Engineer: The target is a KTSC domain-containing protein from Bacteroidota: MPSTVIQRFSYNYSERILTVNFLSGNVYQYLDVPEEYYEAMLIARSKGKYFNKYIKNHFVFNHINK

The starting design is an 83-residue minibinder: GGPTEKQIDEVDDLSAQIALLFFARKQLRRQVREHPGEISPGEVRAKMRKFARDIRRLRRELRRAAAEAGLSAEAEAFLALLQ

Co-folded model of the target and the binder:
Amino acid sequence: MPSTVIQRFSYNYSERILTVNFLSGNVYQYLDVPEEYYEAMLIARSKGKYFNKYIKNHFVFNHINK
Amino acid sequence: GGPTEKQIDEVDDLSAQIALLFFARKQLRRQVREHPGEISPGEVRAKMRKFARDIRRLRRELRRAAAEAGLSAEAEAFLALLQ
Repeated sequence: MPSTVIQRFSYNYSERILTVNFLSGNVYQYLDVPEEYYEAMLIARSKGKYFNKYIKNHFVFNHINK
Repeated sequence: GGPTEKQIDEVDDLSAQIALLFFARKQLRRQVREHPGEISPGEVRAKMRKFARDIRRLRRELRRAAAEAGLSAEAEAFLALLQ
């Protein structure tokens, strides 16, 4: 069962890429993410629940590695 | 005890919806300023009215849900971040 616990996340405003690092070691880059989605994530009470509901299945992504 | 997981999820979801609308409205203001004429004035007015209606509704819903969950102080702190 893969970990869904977010270790950290960051956002590149010029490229519009949201990078999410999980405790499992998995890193995902979500593409063309509007900056309001990142800014709302910063103040979300649960980053994991926010990610699952508003990011995970809404944007194209690359899996970087472990 | 404290709030149930379902109550926490509802408060979190309403908070996220408000934040997304607030920041989307901020981005529309920037777009209008930096790229005049790309969106008609009528369309901008309609979007701004919709943002106002939806944010007002969601603030009411958040306050109601937070009160039921015993999370009113947290909800007010969150809403203060969006001033």

How does it sit?

Analyst: Every structure and binding effect here is predicted by computation, not measured. The binder lays helix 1 across the target. Its Glu5, Asp9, Asp12 and Asp13 face the target's basic Arg45, Lys49 and Lys53. Midway, its Ala16, Ala19, Leu20 and Phe23 cover target Tyr37, Ala40, Ile43, Tyr50 and Tyr54. Farther along, its Gln27 and Arg30 meet target Glu35.

Engineer: The first trial is Asp12His. That aspartate rests against target Arg45 in a salt bridge. What happens?

Analyst: The swap is predicted to be strongly deleterious. No reliable pose emerges, probably because a mostly uncharged histidine cannot replace the ion pair.

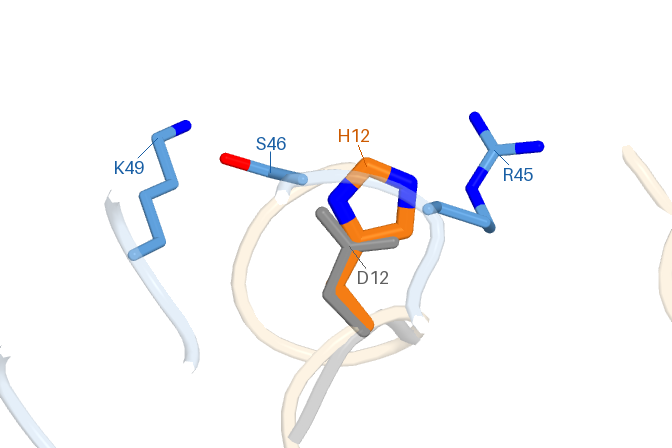
Asp12His overlaid on the earlier pose, with the old side chain gray, the new one orange, and target Arg45, Ser46 and Lys49 blue. Each close-up shows one of several predicted models, with close polar atoms joined by dashes; some don't hold up in repeat predictions, and the text doesn't count them.

Engineer: What about Phe23Tyr, where the ring lies against target Glu36, Glu39, Ala40 and Ile43?

Analyst: It is a far poorer predicted binder, with no trustworthy placement. The added hydroxyl may be costly to bury or too much for a close fit.

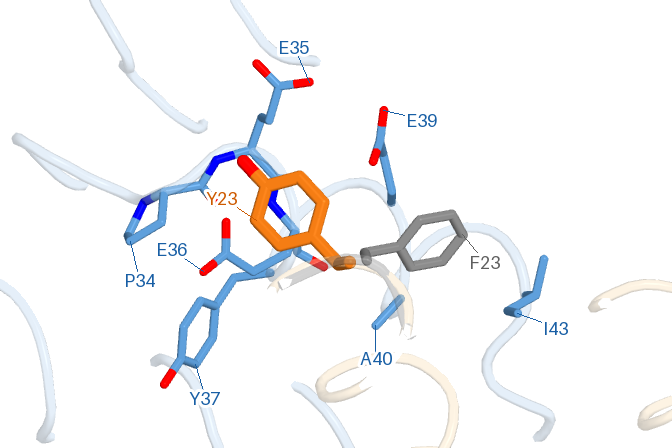
Phe23Tyr overlaid on the earlier pose, near target Glu36, Glu39, Ala40 and Ile43.

Engineer: Ala65Lys changes a helix 2 residue with no lasting target contact. Does it matter?

Analyst: It is predicted to be beneficial, and this becomes the working design. The lysine has no steady partner on the target either, so contacts don't explain the gain.

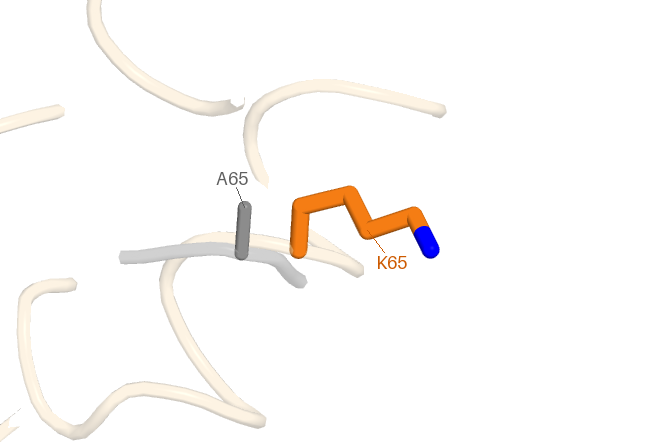
Ala65Lys, with no target residue close enough to draw.

Engineer: How does Asp12Ser fare, replacing the acid paired with target Arg45?

Analyst: It is expected to hurt badly, and the pose is uncertain. Serine is small and polar, yet fares like histidine, which suggests that the negative charge is what counts.

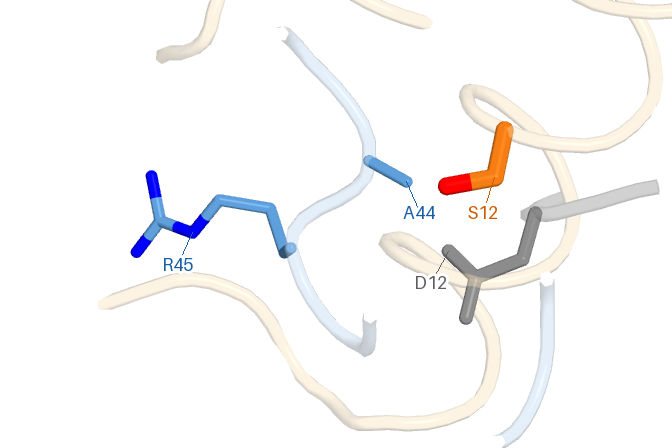
Asp12Ser beside target Ala44 and Arg45.

Engineer: Binder Leu20 nestles among target Glu36, Tyr37, Ala40 and Tyr54. What does Leu20Phe do?

Analyst: It is predicted to destabilize the complex greatly. The ring keeps the other partners and reaches target Tyr50, but both it and binder Ala24 lose touch with target Glu36. Its bulk may shift the helix out of place.

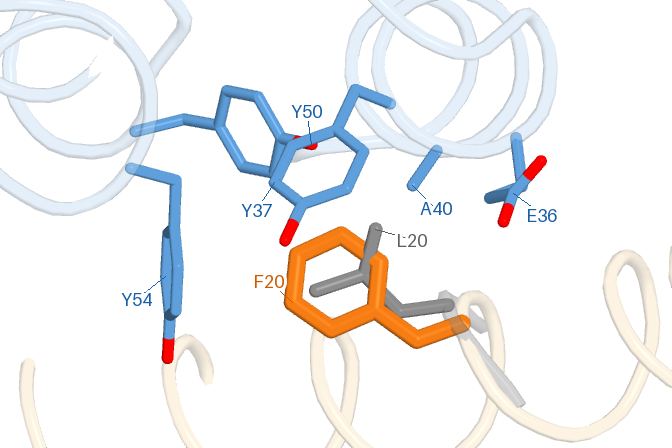
Leu20Phe among target Glu36, Tyr37, Ala40, Tyr50 and Tyr54.

Engineer: And Asp13Lys? The aspartate forms a salt bridge with target Lys53 and a backbone hydrogen bond with target Tyr54.

Analyst: That is predicted to be very harmful, leaving no dependable pose. Reversing the charge likely turns attraction to Lys53 into repulsion.

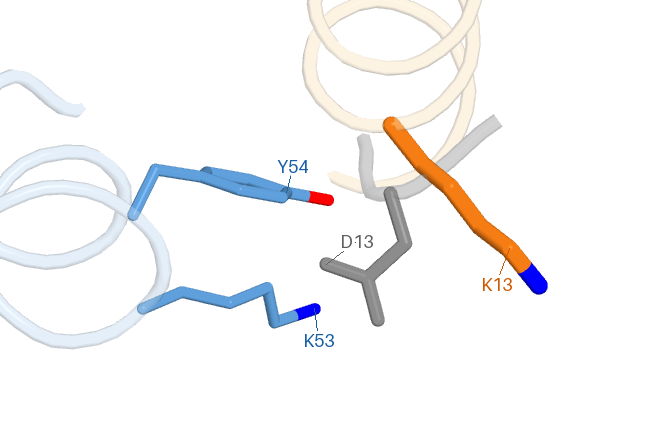
Asp13Lys beside target Lys53 and Tyr54.

Engineer: Phe23Lys replaces the ring spanning target Glu36, Glu39, Ala40 and Ile43. How does lysine compare?

Analyst: It makes a much poorer predicted binder, which cannot be placed with confidence. Despite the nearby glutamates, this spot seems to need a nonpolar surface more than a complementary charge.

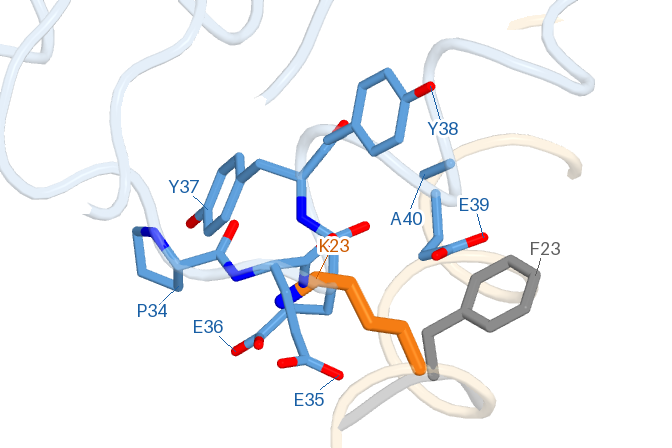
Phe23Lys overlaid on the earlier pose, near target Glu35, Glu36, Glu39 and Ala40.

Engineer: In helix 1, Ile8 only grazes target Arg45. What comes of Ile8Asp?

Analyst: It is predicted to be neutral and is not kept. Asp8 gains a salt bridge to Arg45, while binder Glu5 loses its own to target Lys49. The two changes may cancel.

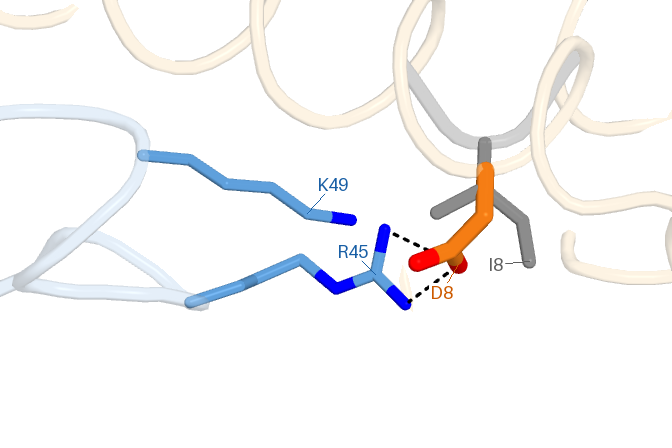
Ile8Asp with target Arg45 and Lys49.

Engineer: What about Gln17Trp, at a helix 1 position that just brushes target Tyr54?

Analyst: The swap is predicted to be severely deleterious, and the binding arrangement is unresolved. So light a contact hardly explains that, though tryptophan may be too large for the space.

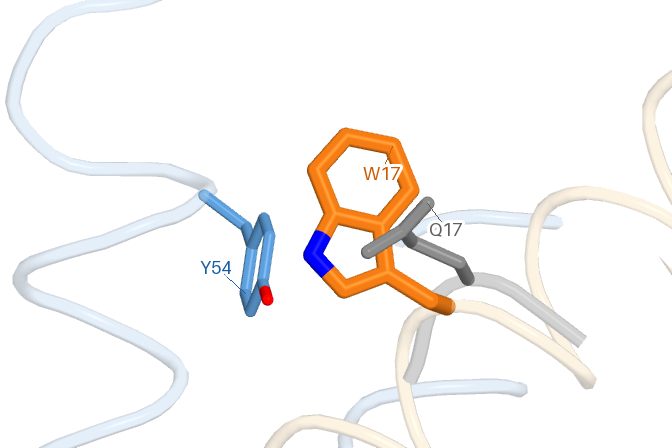
Gln17Trp next to target Tyr54.

Engineer: On the same helix, Ala24 sits against target Glu36. How does Ala24Asp do?

Analyst: It is expected to hurt a great deal. There is no convincing pose, plausibly because a larger, negative side chain is pressed toward another acid.

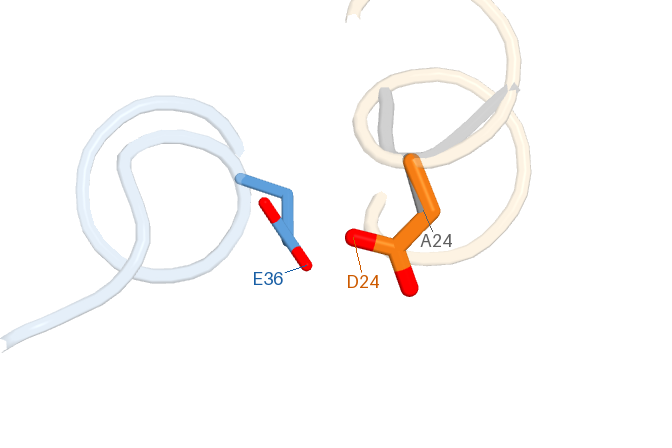
Ala24Asp overlaid on the earlier pose, beside target Glu36.

Engineer: Ile8Leu changes the residue skimming target Arg45. What is the result?

Analyst: It is predicted to be helpful and joins Lys65 in the working design. Leucine touches Arg45 just as lightly, so the contacts offer no explanation. Its greater preference for helices might contribute.

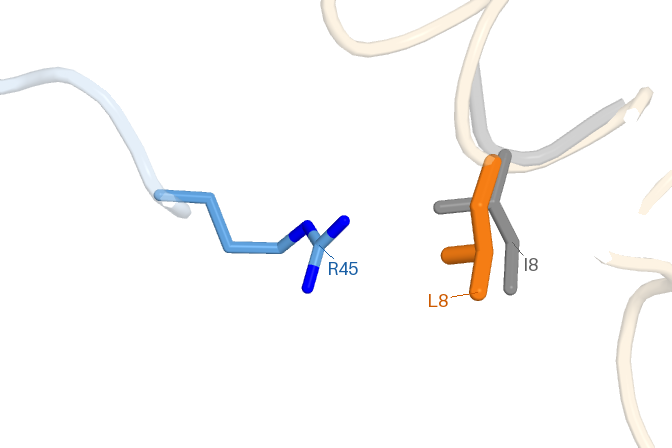
Ile8Leu near target Arg45.

Engineer: And Thr4Ser, at a binder loop position with no persistent target contact?

Analyst: It is predicted to be harmless but no help, so threonine stays. Serine doesn't engage the target either, which probably explains the indifference.

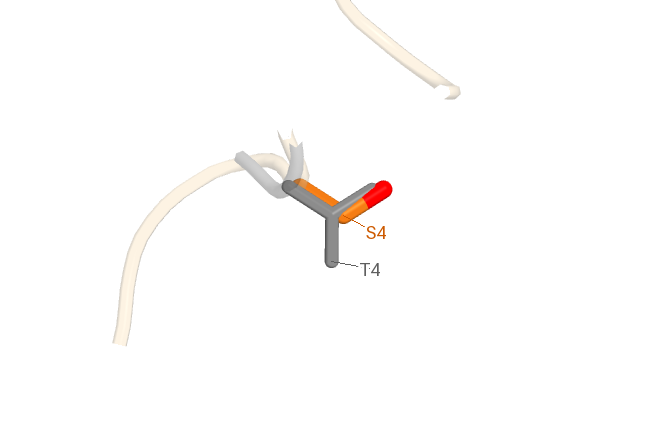
Thr4Ser, with no target residue near enough to show.

Engineer: In the working design, Gln27 of helix 1 leans on target Glu35. What does Gln27Arg give?

Analyst: A better predicted binder, and the swap is carried forward. Arginine still lies against Glu35 and adds a salt bridge to target Glu36. A long, positive side chain appears to suit this acidic patch.

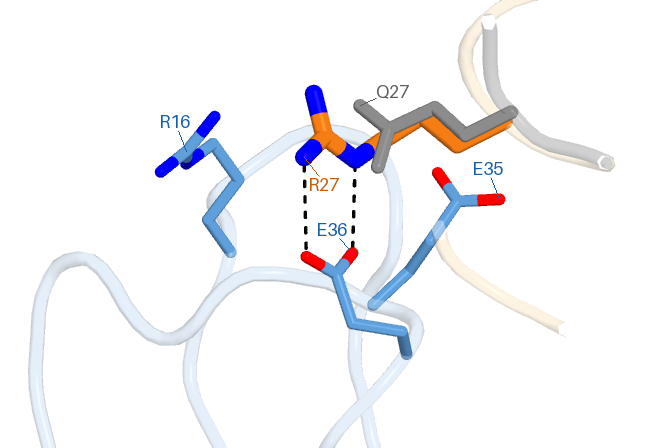
Gln27Arg with target Arg16, Glu35 and Glu36.

Engineer: Binder Phe78 reaches from helix 3 to rest on target Ile43. How about Phe78Leu?

Analyst: It is predicted to be neutral, and phenylalanine remains. Leucine scarcely reaches Ile43, and binder Phe23 loses its contact there too. Close packing on Ile43 may therefore be dispensable.

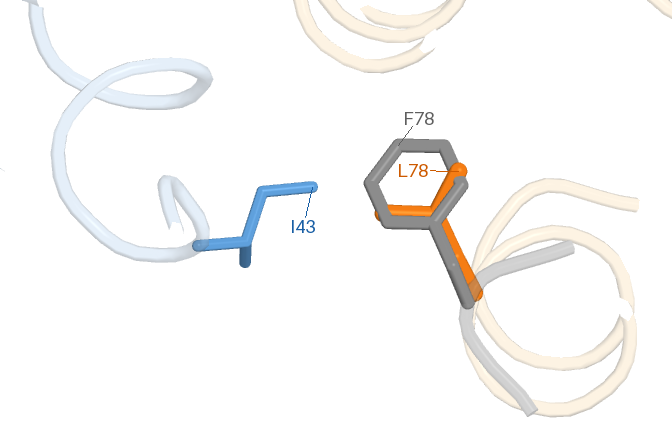
Phe78Leu beside target Ile43.

Engineer: Arg27Lys alters the residue touching target Glu35 and paired with Glu36. Is there a difference?

Analyst: It is about an equal predicted binder, so the working design keeps arginine. Lysine preserves both interactions, although it comes near the like charge of target Arg16. Either base seems able to supply the ion pair.

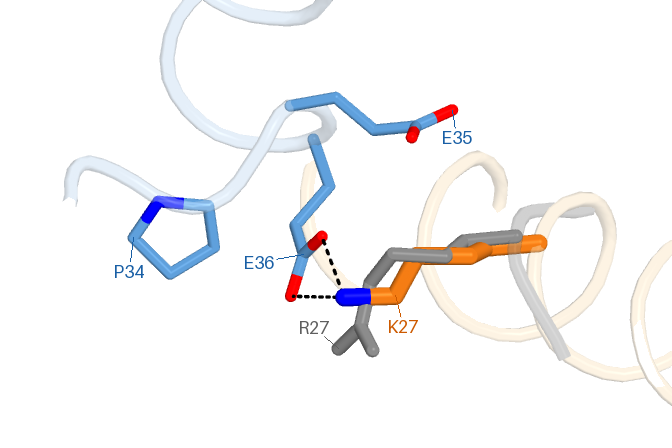
Arg27Lys near target Pro34, Glu35 and Glu36.

Engineer: What does Phe23Trp do, where phenylalanine covers target Glu36, Glu39, Ala40 and Ile43?

Analyst: It is predicted to destabilize the complex. Tryptophan holds on to the glutamates but loses Ala40 and Ile43, suggesting that the larger ring cannot settle onto the nonpolar patch.

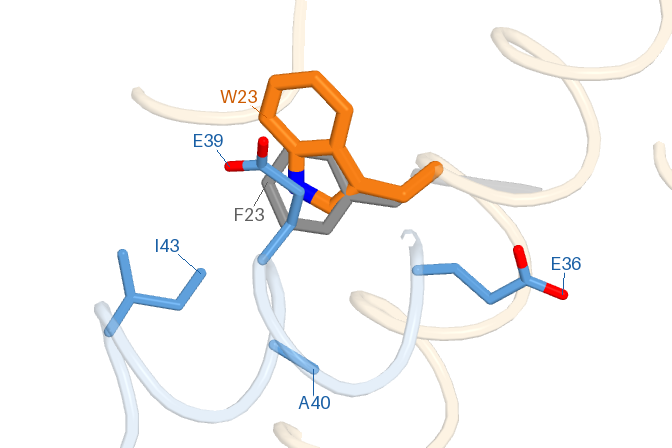
Phe23Trp with target Glu36, Glu39, Ala40 and Ile43.

Engineer: Which design comes out best overall?

Analyst: The one carrying Ile8Leu + Gln27Arg + Ala65Lys. It is a far better predicted binder than the start, with a confidently modelled interface.

Its sequence is: GGPTEKQLDEVDDLSAQIALLFFARKRLRRQVREHPGEISPGEVRAKMRKFARDIRRLRRELRRKAAEAGLSAEAEAFLALLQ

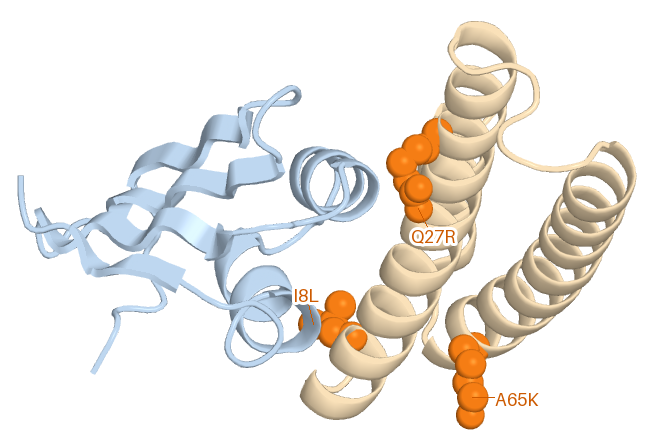
The final complex, with the target pale blue, the binder pale orange, and binder Leu8, Arg27 and Lys65 as orange spheres.

Engineer: So what does this target want from a binder?

Analyst: The predictions favor a helix that is acidic at one end, nonpolar in the middle and basic at the other. Binder Asp12 and Asp13 should stay negative, facing target Arg45 and Lys53. In the middle, fit seems to matter as much as hydrophobicity, with leucine preferred at binder position 20 and phenylalanine at 23. At 27, arginine or lysine pairs with target Glu36. Binder Glu5, Asp9 and Arg30 add salt bridges, and Ala16 and Ala19 add packing, though no trial varies them.

Leucine at binder position 8 and lysine at 65 are favored for reasons the contacts don't show, while 4 and 78 tolerate conservative swaps. The predictions argue against removing the charge at 12 or reversing it at 13, placing bulkier rings at 17, 20 or 23, adding polarity at 23, and putting an acid at 24 beside target Glu36.